An isoleucine in a loop of the target, a DUF2442 domain-containing protein from Eubacteriales, is the landmark of this site: a hydrophobic side chain among polar and charged neighbors. The binder is a nanobody. All structures and binding outcomes here come from computation, not measurement.

Target sequence: MSSRSEMQPPTILRVMPLEGFRLRLELGSGSVLDLDMSNRLDTIRFCPLREPEVFQSVTTDGRRLYFGRALEITAEEAMSLAMVPPPRYVPGGEKSG

Starting nanobody: EVQLVESGGGLVQAGGSLRLFCAASGFTLSNFNVVWLRQAPGKRREWVAYINSEDDPMYADSVRDRFTISRDNAKNTVSLQMNSLKPEDTAIYFCAALDSSGEGNSYDSDEKAHWGQGTQVTVSS

Structure prediction before any mutation:
Amino acid sequence: MSSRSEMQPPTILRVMPLEGFRLRLELGSGSVLDLDMSNRLDTIRFCPLREPEVFQSVTTDGRRLYFGRALEITAEEAMSLAMVPPPRYVPGGEKSG
Amino acid sequence: EVQLVESGGGLVQAGGSLRLFCAASGFTLSNFNVVWLRQAPGKRREWVAYINSEDDPMYADSVRDRFTISRDNAKNTVSLQMNSLKPEDTAIYFCAALDSSGEGNSYDSDEKAHWGQGTQVTVSS
């Protein structure tokens, strides 16, 4: 049964793109959160945000953020990204053994 | 067994064209977002072109109107047509695929991605 209260999806009432590839998120809780995407622009998922026109196109329907037509992020993902430091990947890692 | 392999690189004069291919084996690309990335010596890796699983493309400003990304699900490939090449396009080009059907994680993990080994493109002046 999905009666667990901790599973309530977050709601994003408003999103505002800021300088430096940051997003200001106004949440249903009344909280305001800044999500810094500047250190994630080298990743496969978020590299298109490096284009300012794509980044500045952000909108929300409360459940997702939309950047143009190509990229969408759920509110749950946005919260998780804001809470977790940007990863630093080394592609290919260990080659053998 | 699961592989993503780039091909089509080479030496070309400025103003010329090349077509790169990114071929998957052991999995199907239709559910993946695919990005072409490039890295020149002494420079950071940068994205070039992106195509999501719904075939919506996006391009870095530096290659807009010169490069075209496309998907061929029948051949299980993504290709990058590169026209009007410039010496600044010289780099190793990589394709990477990230499964778009999985629920988004709290991280933008390249660890979940399939990566190719890269193909060299050299544009002579």
């Amino acid at each position: 049964m999905s009666s667990r209260s901790e599973m309530q999806p977050p709601t994003i009432l408003r999103v505002m793109p800021l300088e430096g590839f940051r997003l200001r998120l106004e949440l249903g809780s009344g909280s305001v959160l800044d999500l810094d995407m500047s250190n994630r622009l080298d990743t496969i998922r978020f590299c298109p945000l490096r284009e300012p026109e794509v980044f500045q196109s952000v909108t929300t329907d409360g459940r997702r953020l939309y950047f143009g037509r190509a990229l969408e992020i759920t509110a749950e993902e946005a919260m998780s990204l804001a809470m977790v430091p940007p990863p630093r990947y080394v592609p290919g890692g260990e080659k053998s053994g | 067994e699961v592989q993503l392999v780039e091909s089509g690189g080479g030496l070309v004069q400025a103003g010329g064209s090349l077509r790169l291919f990114c071929a998957a084996s052991g999995f199907t690309l239709s559910n993946f977002n695919v990005v072409w990335l490039r890295q020149a010596p002494g420079k950071r890796r940068e994205w070039v072109a992106y195509i999501n699983s719904e075939d919506d493309p996006m391009y870095a400003d530096s290659v807009r109107d010169r490069f075209t990304i496309s998907r061929d699900n029948a051949k299980n490939t993504v290709s990058l047509q590169m026209n009007s090449l410039k010496p600044e396009d010289t780099a190793i080009y990589f394709c990477a695929a990230l499964d778009s059907s999985g629920e988004g994680n709290s991280y933008d993990s390249d660890e979940k991605a399939h990566w190719g080994q890269g193909t060299q493109v050299t544009v002579s002046s």

Numbering runs sequentially along each chain, not by an antibody scheme. At the start, target Ile44 meets the binder's CDR3 residues Ala96, Leu98 and Asp110 and its framework Trp115. CDR2 and framework Trp47 cover a second patch around target Pro48 and Ala70. Every mutation is in the binder, and each round builds on the best design so far, the current lead.

## Round 1: Asp56 and Ser106

Serine in place of Asp56 in CDR2 and arginine in place of Ser106 in CDR3 leave computed binding about level. Ser56 lies against target Arg69 and Ala70 as the aspartate does, and Arg106 only grazes target Glu77. The starting design remains the current lead.

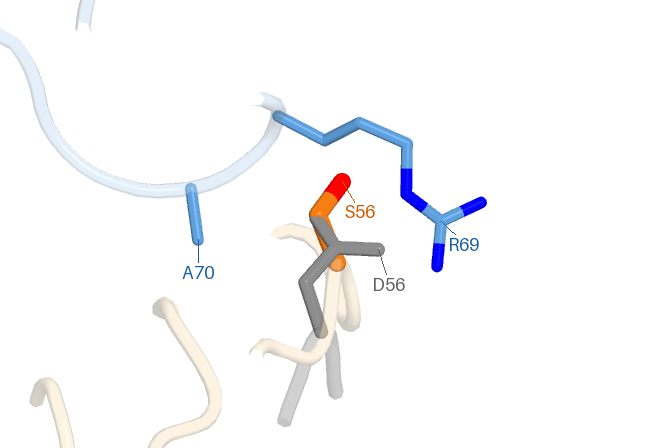
Serine (orange) in place of Asp56 (gray), with target Arg69 and Ala70 (blue). Each close-up shows one of several predicted models, with close polar atoms joined by dashes; the text follows the consensus of the predictions, so the two can differ.

## Round 2: Gly104 and Asp108

With methionine in place of Gly104 and leucine in place of Asp108, both in CDR3, computed binding goes down sharply. No reliable pose emerges. Leucine cannot keep Asp108's salt bridge to target Arg40, and methionine may crowd the loop near target Glu77, so either could be responsible.

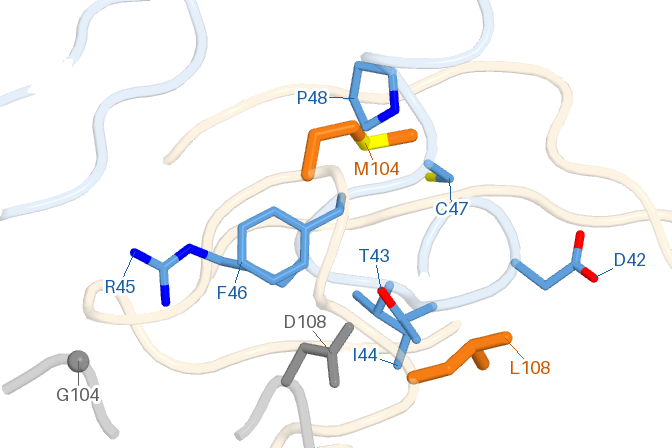
Leucine in place of Asp108 and methionine in place of Gly104, overlaid on the earlier pose, with target Asp42 through Pro48.

## Round 3: Pro57 and Ser106

Alanine in place of Pro57 in CDR2, with aspartate in place of Ser106, is computed to be favorable. Position 57 has no stable contact either way, Asp106 only brushes target Arg45, and binder Trp115 loses target Pro91. These contacts do not explain the gain. Both mutations enter the current lead.

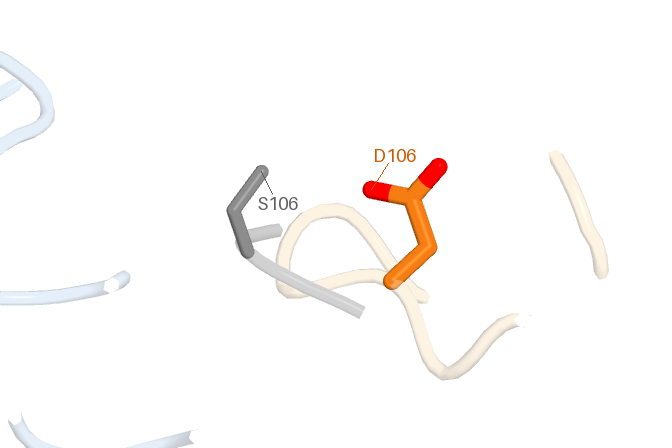
Aspartate in place of Ser106, with the old binder overlaid on the new pose and no target residue near enough to draw.

## Round 4: Asn52 and Asp56

Arginine in place of Asn52 and glycine in place of Asp56 are computed to be strongly unfavorable, and the pose becomes uncertain. In the current lead, Asn52 hydrogen-bonds to the backbone of target Ala70. A long arginine may not fit there, while glycine may loosen CDR2.

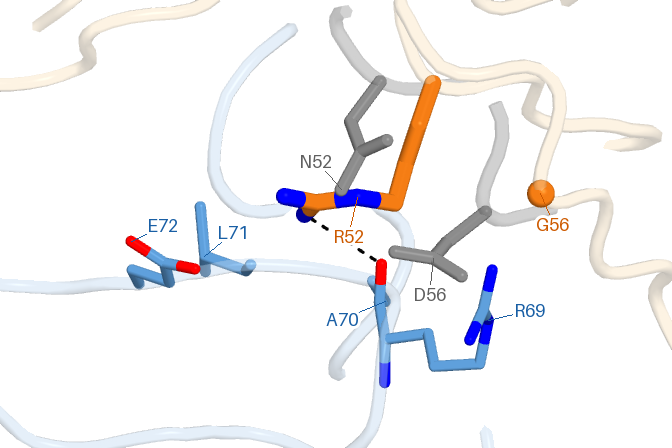
Arginine in place of Asn52 and glycine in place of Asp56, with target Arg69 through Glu72.

## Round 5: Met58 and Asn105

Tryptophan in place of Met58 in CDR2 and glycine in place of Asn105 in CDR3 send computed binding far down, with no dependable pose. Flexible Met58 nestles among target Pro48, Val54 and Ala70, where a rigid indole may be too bulky. Asn105 has no lasting contact, but glycine could alter its loop.

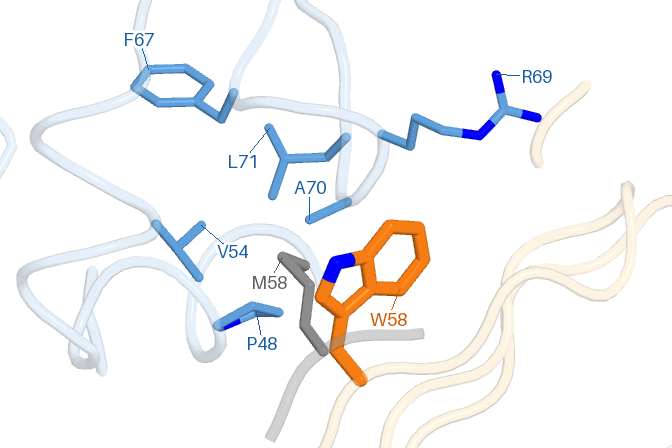
Tryptophan in place of Met58, with target Pro48, Val54, Phe67 and Ala70.

## Round 6: Asp56 and Asp106

With tyrosine in place of Asp56 and asparagine in place of Asp106, computed binding is essentially unchanged. Tyr56 stays against target Arg69 and Ala70, and Asn106 reaches target Glu77. The pose shifts, trading some contacts for others, and neither mutation is kept.

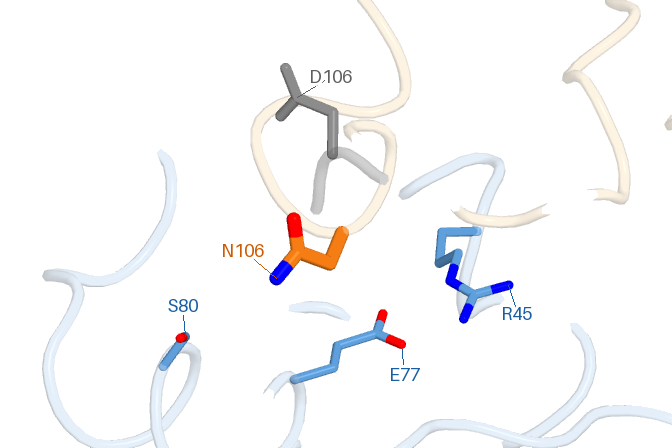
Asparagine in place of Asp106, with target Arg45, Glu77 and Ser80.

## Round 7: Met58 and Asp110

Leucine in place of both Met58 and Asp110 is computed to be highly unfavorable. The binder cannot be placed with confidence. Asp110 hydrogen-bonds to the backbone of target Ile44, which a leucine side chain cannot do, and branched Leu58 may fit the target's Pro48 patch less well than methionine.

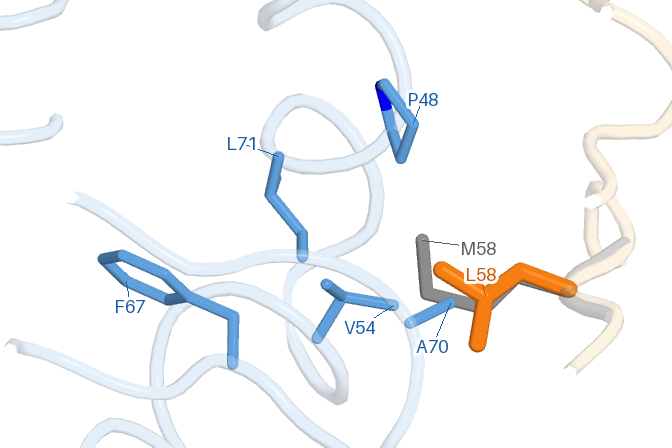
Leucine in place of Met58, overlaid on the earlier pose, with target Pro48, Val54 and Ala70.

## Round 8: Gly102 and Tyr107

CDR3 takes tyrosine in place of Gly102 and aspartate in place of Tyr107, and computed binding goes up. Tyr102 rests on target Arg45, where glycine offers no steady contact. Position 107 trades hydrophobic packing on target Leu81 and Val84, plus contact with Ser80, for a salt bridge to target Arg40. Either new arginine contact could account for the gain, and both mutations are carried forward.

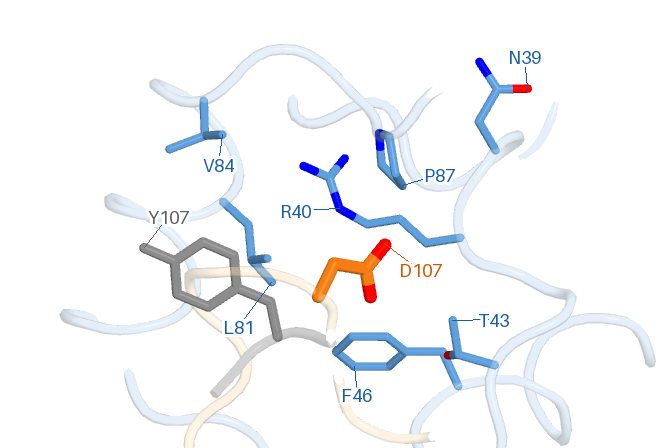
Aspartate in place of Tyr107, with target Arg40, Leu81, Val84 and Pro87.

## Round 9: Tyr102 and Asp110

Tryptophan in place of Tyr102, with asparagine in place of Asp110, is computed to be roughly neutral. Trp102 still covers target Arg45, while Asn110 keeps the hydrogen bond to the target backbone at Ile44 and adds one at Asp42. This suggests that hydrogen bonding matters more than charge at position 110. The current lead stands.

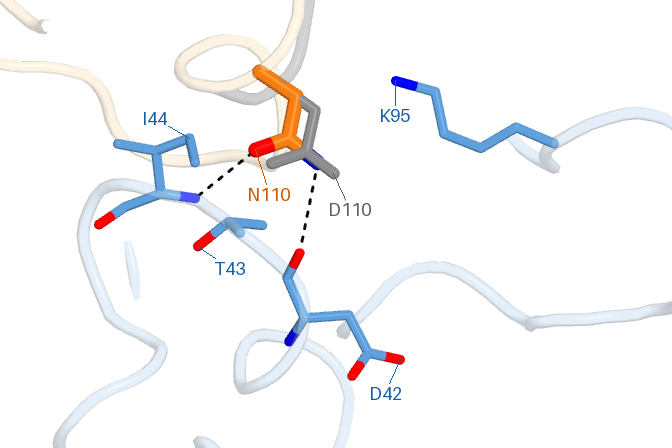
Asparagine in place of Asp110, with target Asp42, Thr43 and Ile44.

## Round 10: Asn52 and Ser109

With valine in place of Asn52 and asparagine in place of Ser109 in CDR3, computed binding goes down steeply and no trustworthy pose remains. Both original residues hydrogen-bond to the target backbone, Asn52 at Ala70 and Ser109 at Arg45. Valine has no polar side chain, and asparagine may be too large for the serine's space.

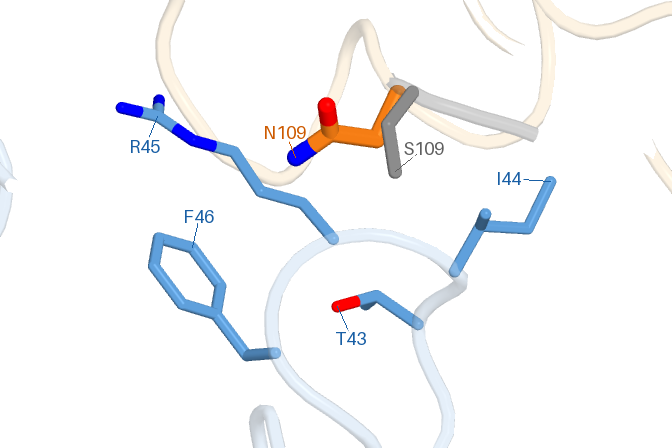
Asparagine in place of Ser109, with target Thr43 through Phe46.

## Round 11: Asp55 and Asp106

Glycine in place of Asp55 in CDR2 and serine in place of Asp106 are computed to be favorable. Neither aspartate has a steady contact at this stage. The restored Ser106 lies against target Arg45 and Phe46, and binder Val35 gains target Cys47. Gly55 stays off the interface, though added flexibility or reduced negative charge could help. Both mutations join the current lead.

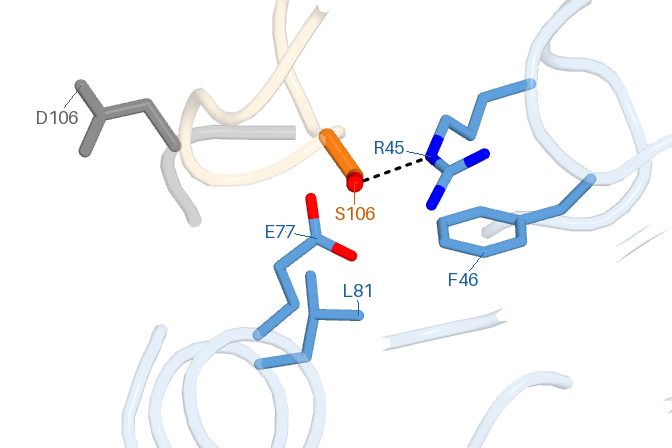
Serine in place of Asp106, with the old binder overlaid on the new pose beside target Arg45, Phe46, Glu77 and Leu81.

## Round 12: Val35 and Asp110

Threonine in place of Val35 in CDR1, with serine in place of Asp110, is computed to be very unfavorable. Thr35 only skims target Ile44 and Cys47, and Ser110, perhaps too short, loses the hydrogen bond to target Ile44. The pose shifts, parting binder Tyr102 from target Arg45 and breaking binder Asp107's salt bridge.

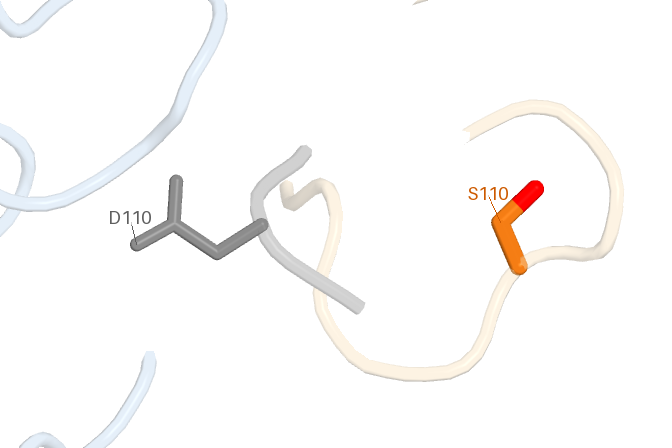
Serine in place of Asp110, with the old binder overlaid on the new pose and no target residue within drawing range.

## Round 13: Asp56 and Asp107

Tyrosine in place of both Asp56 and Asp107 brings computed binding down by a wide margin. In the current lead, Asp56 now forms a salt bridge with target Arg69, as Asp107 does with target Arg40. Tyr56 still touches target Arg69 and Ala70, and Tyr107 meets target Val84 and Pro87, but packing apparently cannot replace the lost charge pairs.

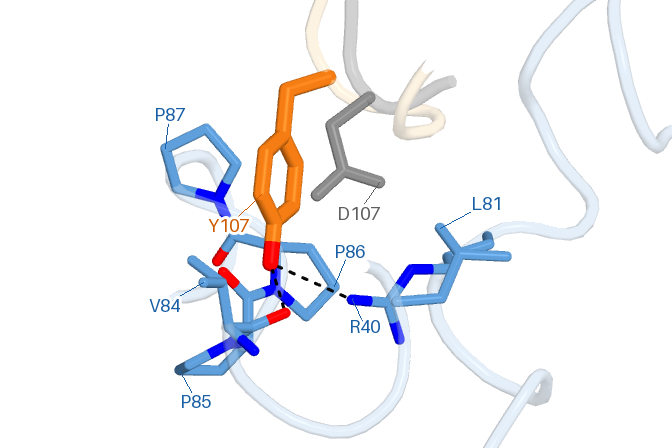
Tyrosine in place of Asp107, with target Arg40, Val84 and Pro87.

## Round 14: Val35 and Asp107

Alanine in place of Val35 and serine in place of Asp107 are computed to be strongly unfavorable. Ala35 touches target Ile44 instead of Cys47. Ser107 keeps contact with target Pro87 but has no charge to offer target Arg40. That again points to the salt bridge, although the smaller Ala35 may share the cost.

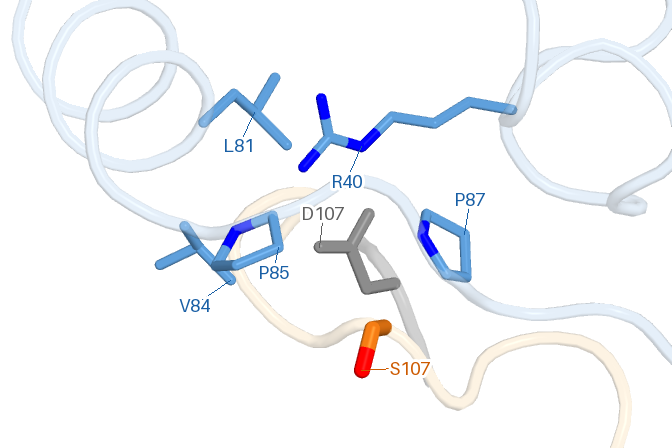
Serine in place of Asp107, with target Arg40 and Pro87.

## Round 15: Tyr50 and Asp56

When CDR2 carries arginine in place of Tyr50 and tyrosine in place of Asp56, computed binding goes far down. The new arginine retains contact with target Pro48 and the hydrogen bond to target Ala70's backbone, but no longer packs against that alanine. Binder Asn52 loses its own bond there, and Tyr56 forfeits the salt bridge to target Arg69. The losses may be cumulative.

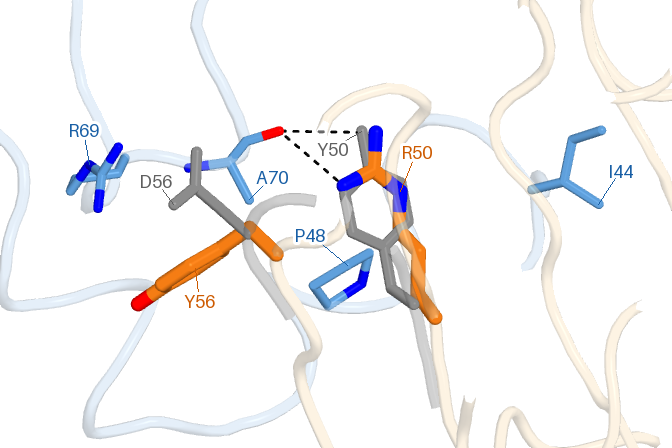
Arginine in place of Tyr50 and tyrosine in place of Asp56, with target Ile44, Pro48, Arg69 and Ala70.

## Round 16: Tyr102 and His114

Arginine in place of Tyr102, with tyrosine in place of His114 in CDR3, is computed to be highly unfavorable. Arg102 loses contact with target Arg45, plausibly through charge repulsion. Binder Ser109's hydrogen bond and Asp107's salt bridge also disappear. Position 114 has no stable contact either way, though an indirect effect is possible.

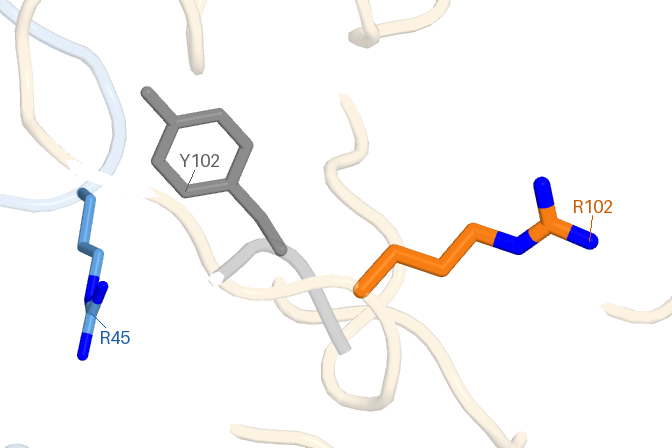
Arginine in place of Tyr102, with target Arg45.

## Round 17: Val35 and Met58

With alanine in place of Val35 and tyrosine in place of Met58, computed binding goes down. The pose shifts, and Ala35 again exchanges target Cys47 for Ile44. Tyr58 gains a hydrogen bond to the backbone of target Ala70 but loses target Pro48 and Leu71, possibly a poor trade on a hydrophobic patch.

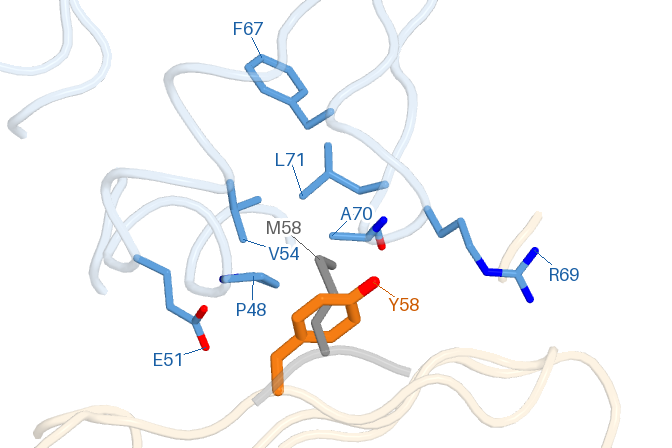
Tyrosine in place of Met58, with target Pro48, Val54, Ala70 and Leu71.

## The design and the site

The round 11 design is the best overall, with a confidently modelled interface and computed binding far above that of the start. It carries glycine in place of Asp55, alanine in place of Pro57, tyrosine in place of Gly102 and aspartate in place of Tyr107.

Final nanobody: EVQLVESGGGLVQAGGSLRLFCAASGFTLSNFNVVWLRQAPGKRREWVAYINSEGDAMYADSVRDRFTISRDNAKNTVSLQMNSLKPEDTAIYFCAALDSSYEGNSDDSDEKAHWGQGTQVTVSS

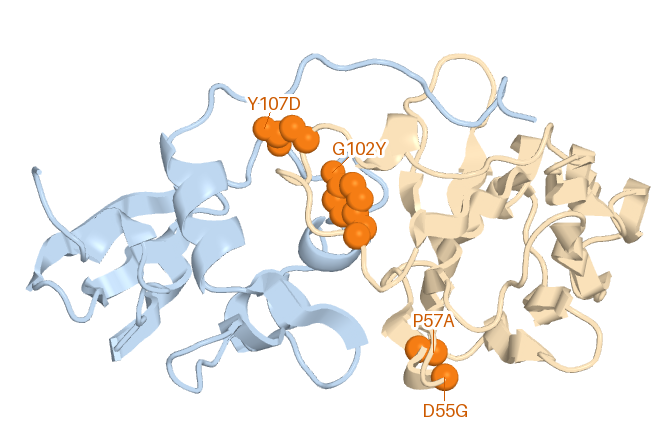
The final complex, with the target pale blue, the binder pale orange and side chains that differ from the start as orange spheres.

Because every round pairs two mutations, preferences at single positions are inferences. The predictions favor nonpolar cover for target Ile44, supplied by binder Ala96, Leu98, Ala113 and Trp115, none of them varied here. Around it, they favor an aromatic ring at binder position 102 against target Arg45, aspartate at 107 facing target Arg40, and compact polar residues that bond to the target backbone: serine at 109 and aspartate or asparagine at 110.

On the second patch, the predictions favor binder Val35 and Trp47 against target Cys47, flexible Met58 among target Pro48, Val54 and Leu71, and binder Tyr50 and Asn52 bonding to target Ala70's backbone. Position 56 tolerates serine or tyrosine in early rounds, but aspartate looks safer once it pairs with target Arg69. Position 106 accepts several polar residues.

The predictions argue against arginine at binder positions 50, 52 or 102, rings or branching at 58, alanine or threonine at 35, and any mutation that sacrifices the backbone hydrogen bonds or leaves target Arg40 without an acidic partner.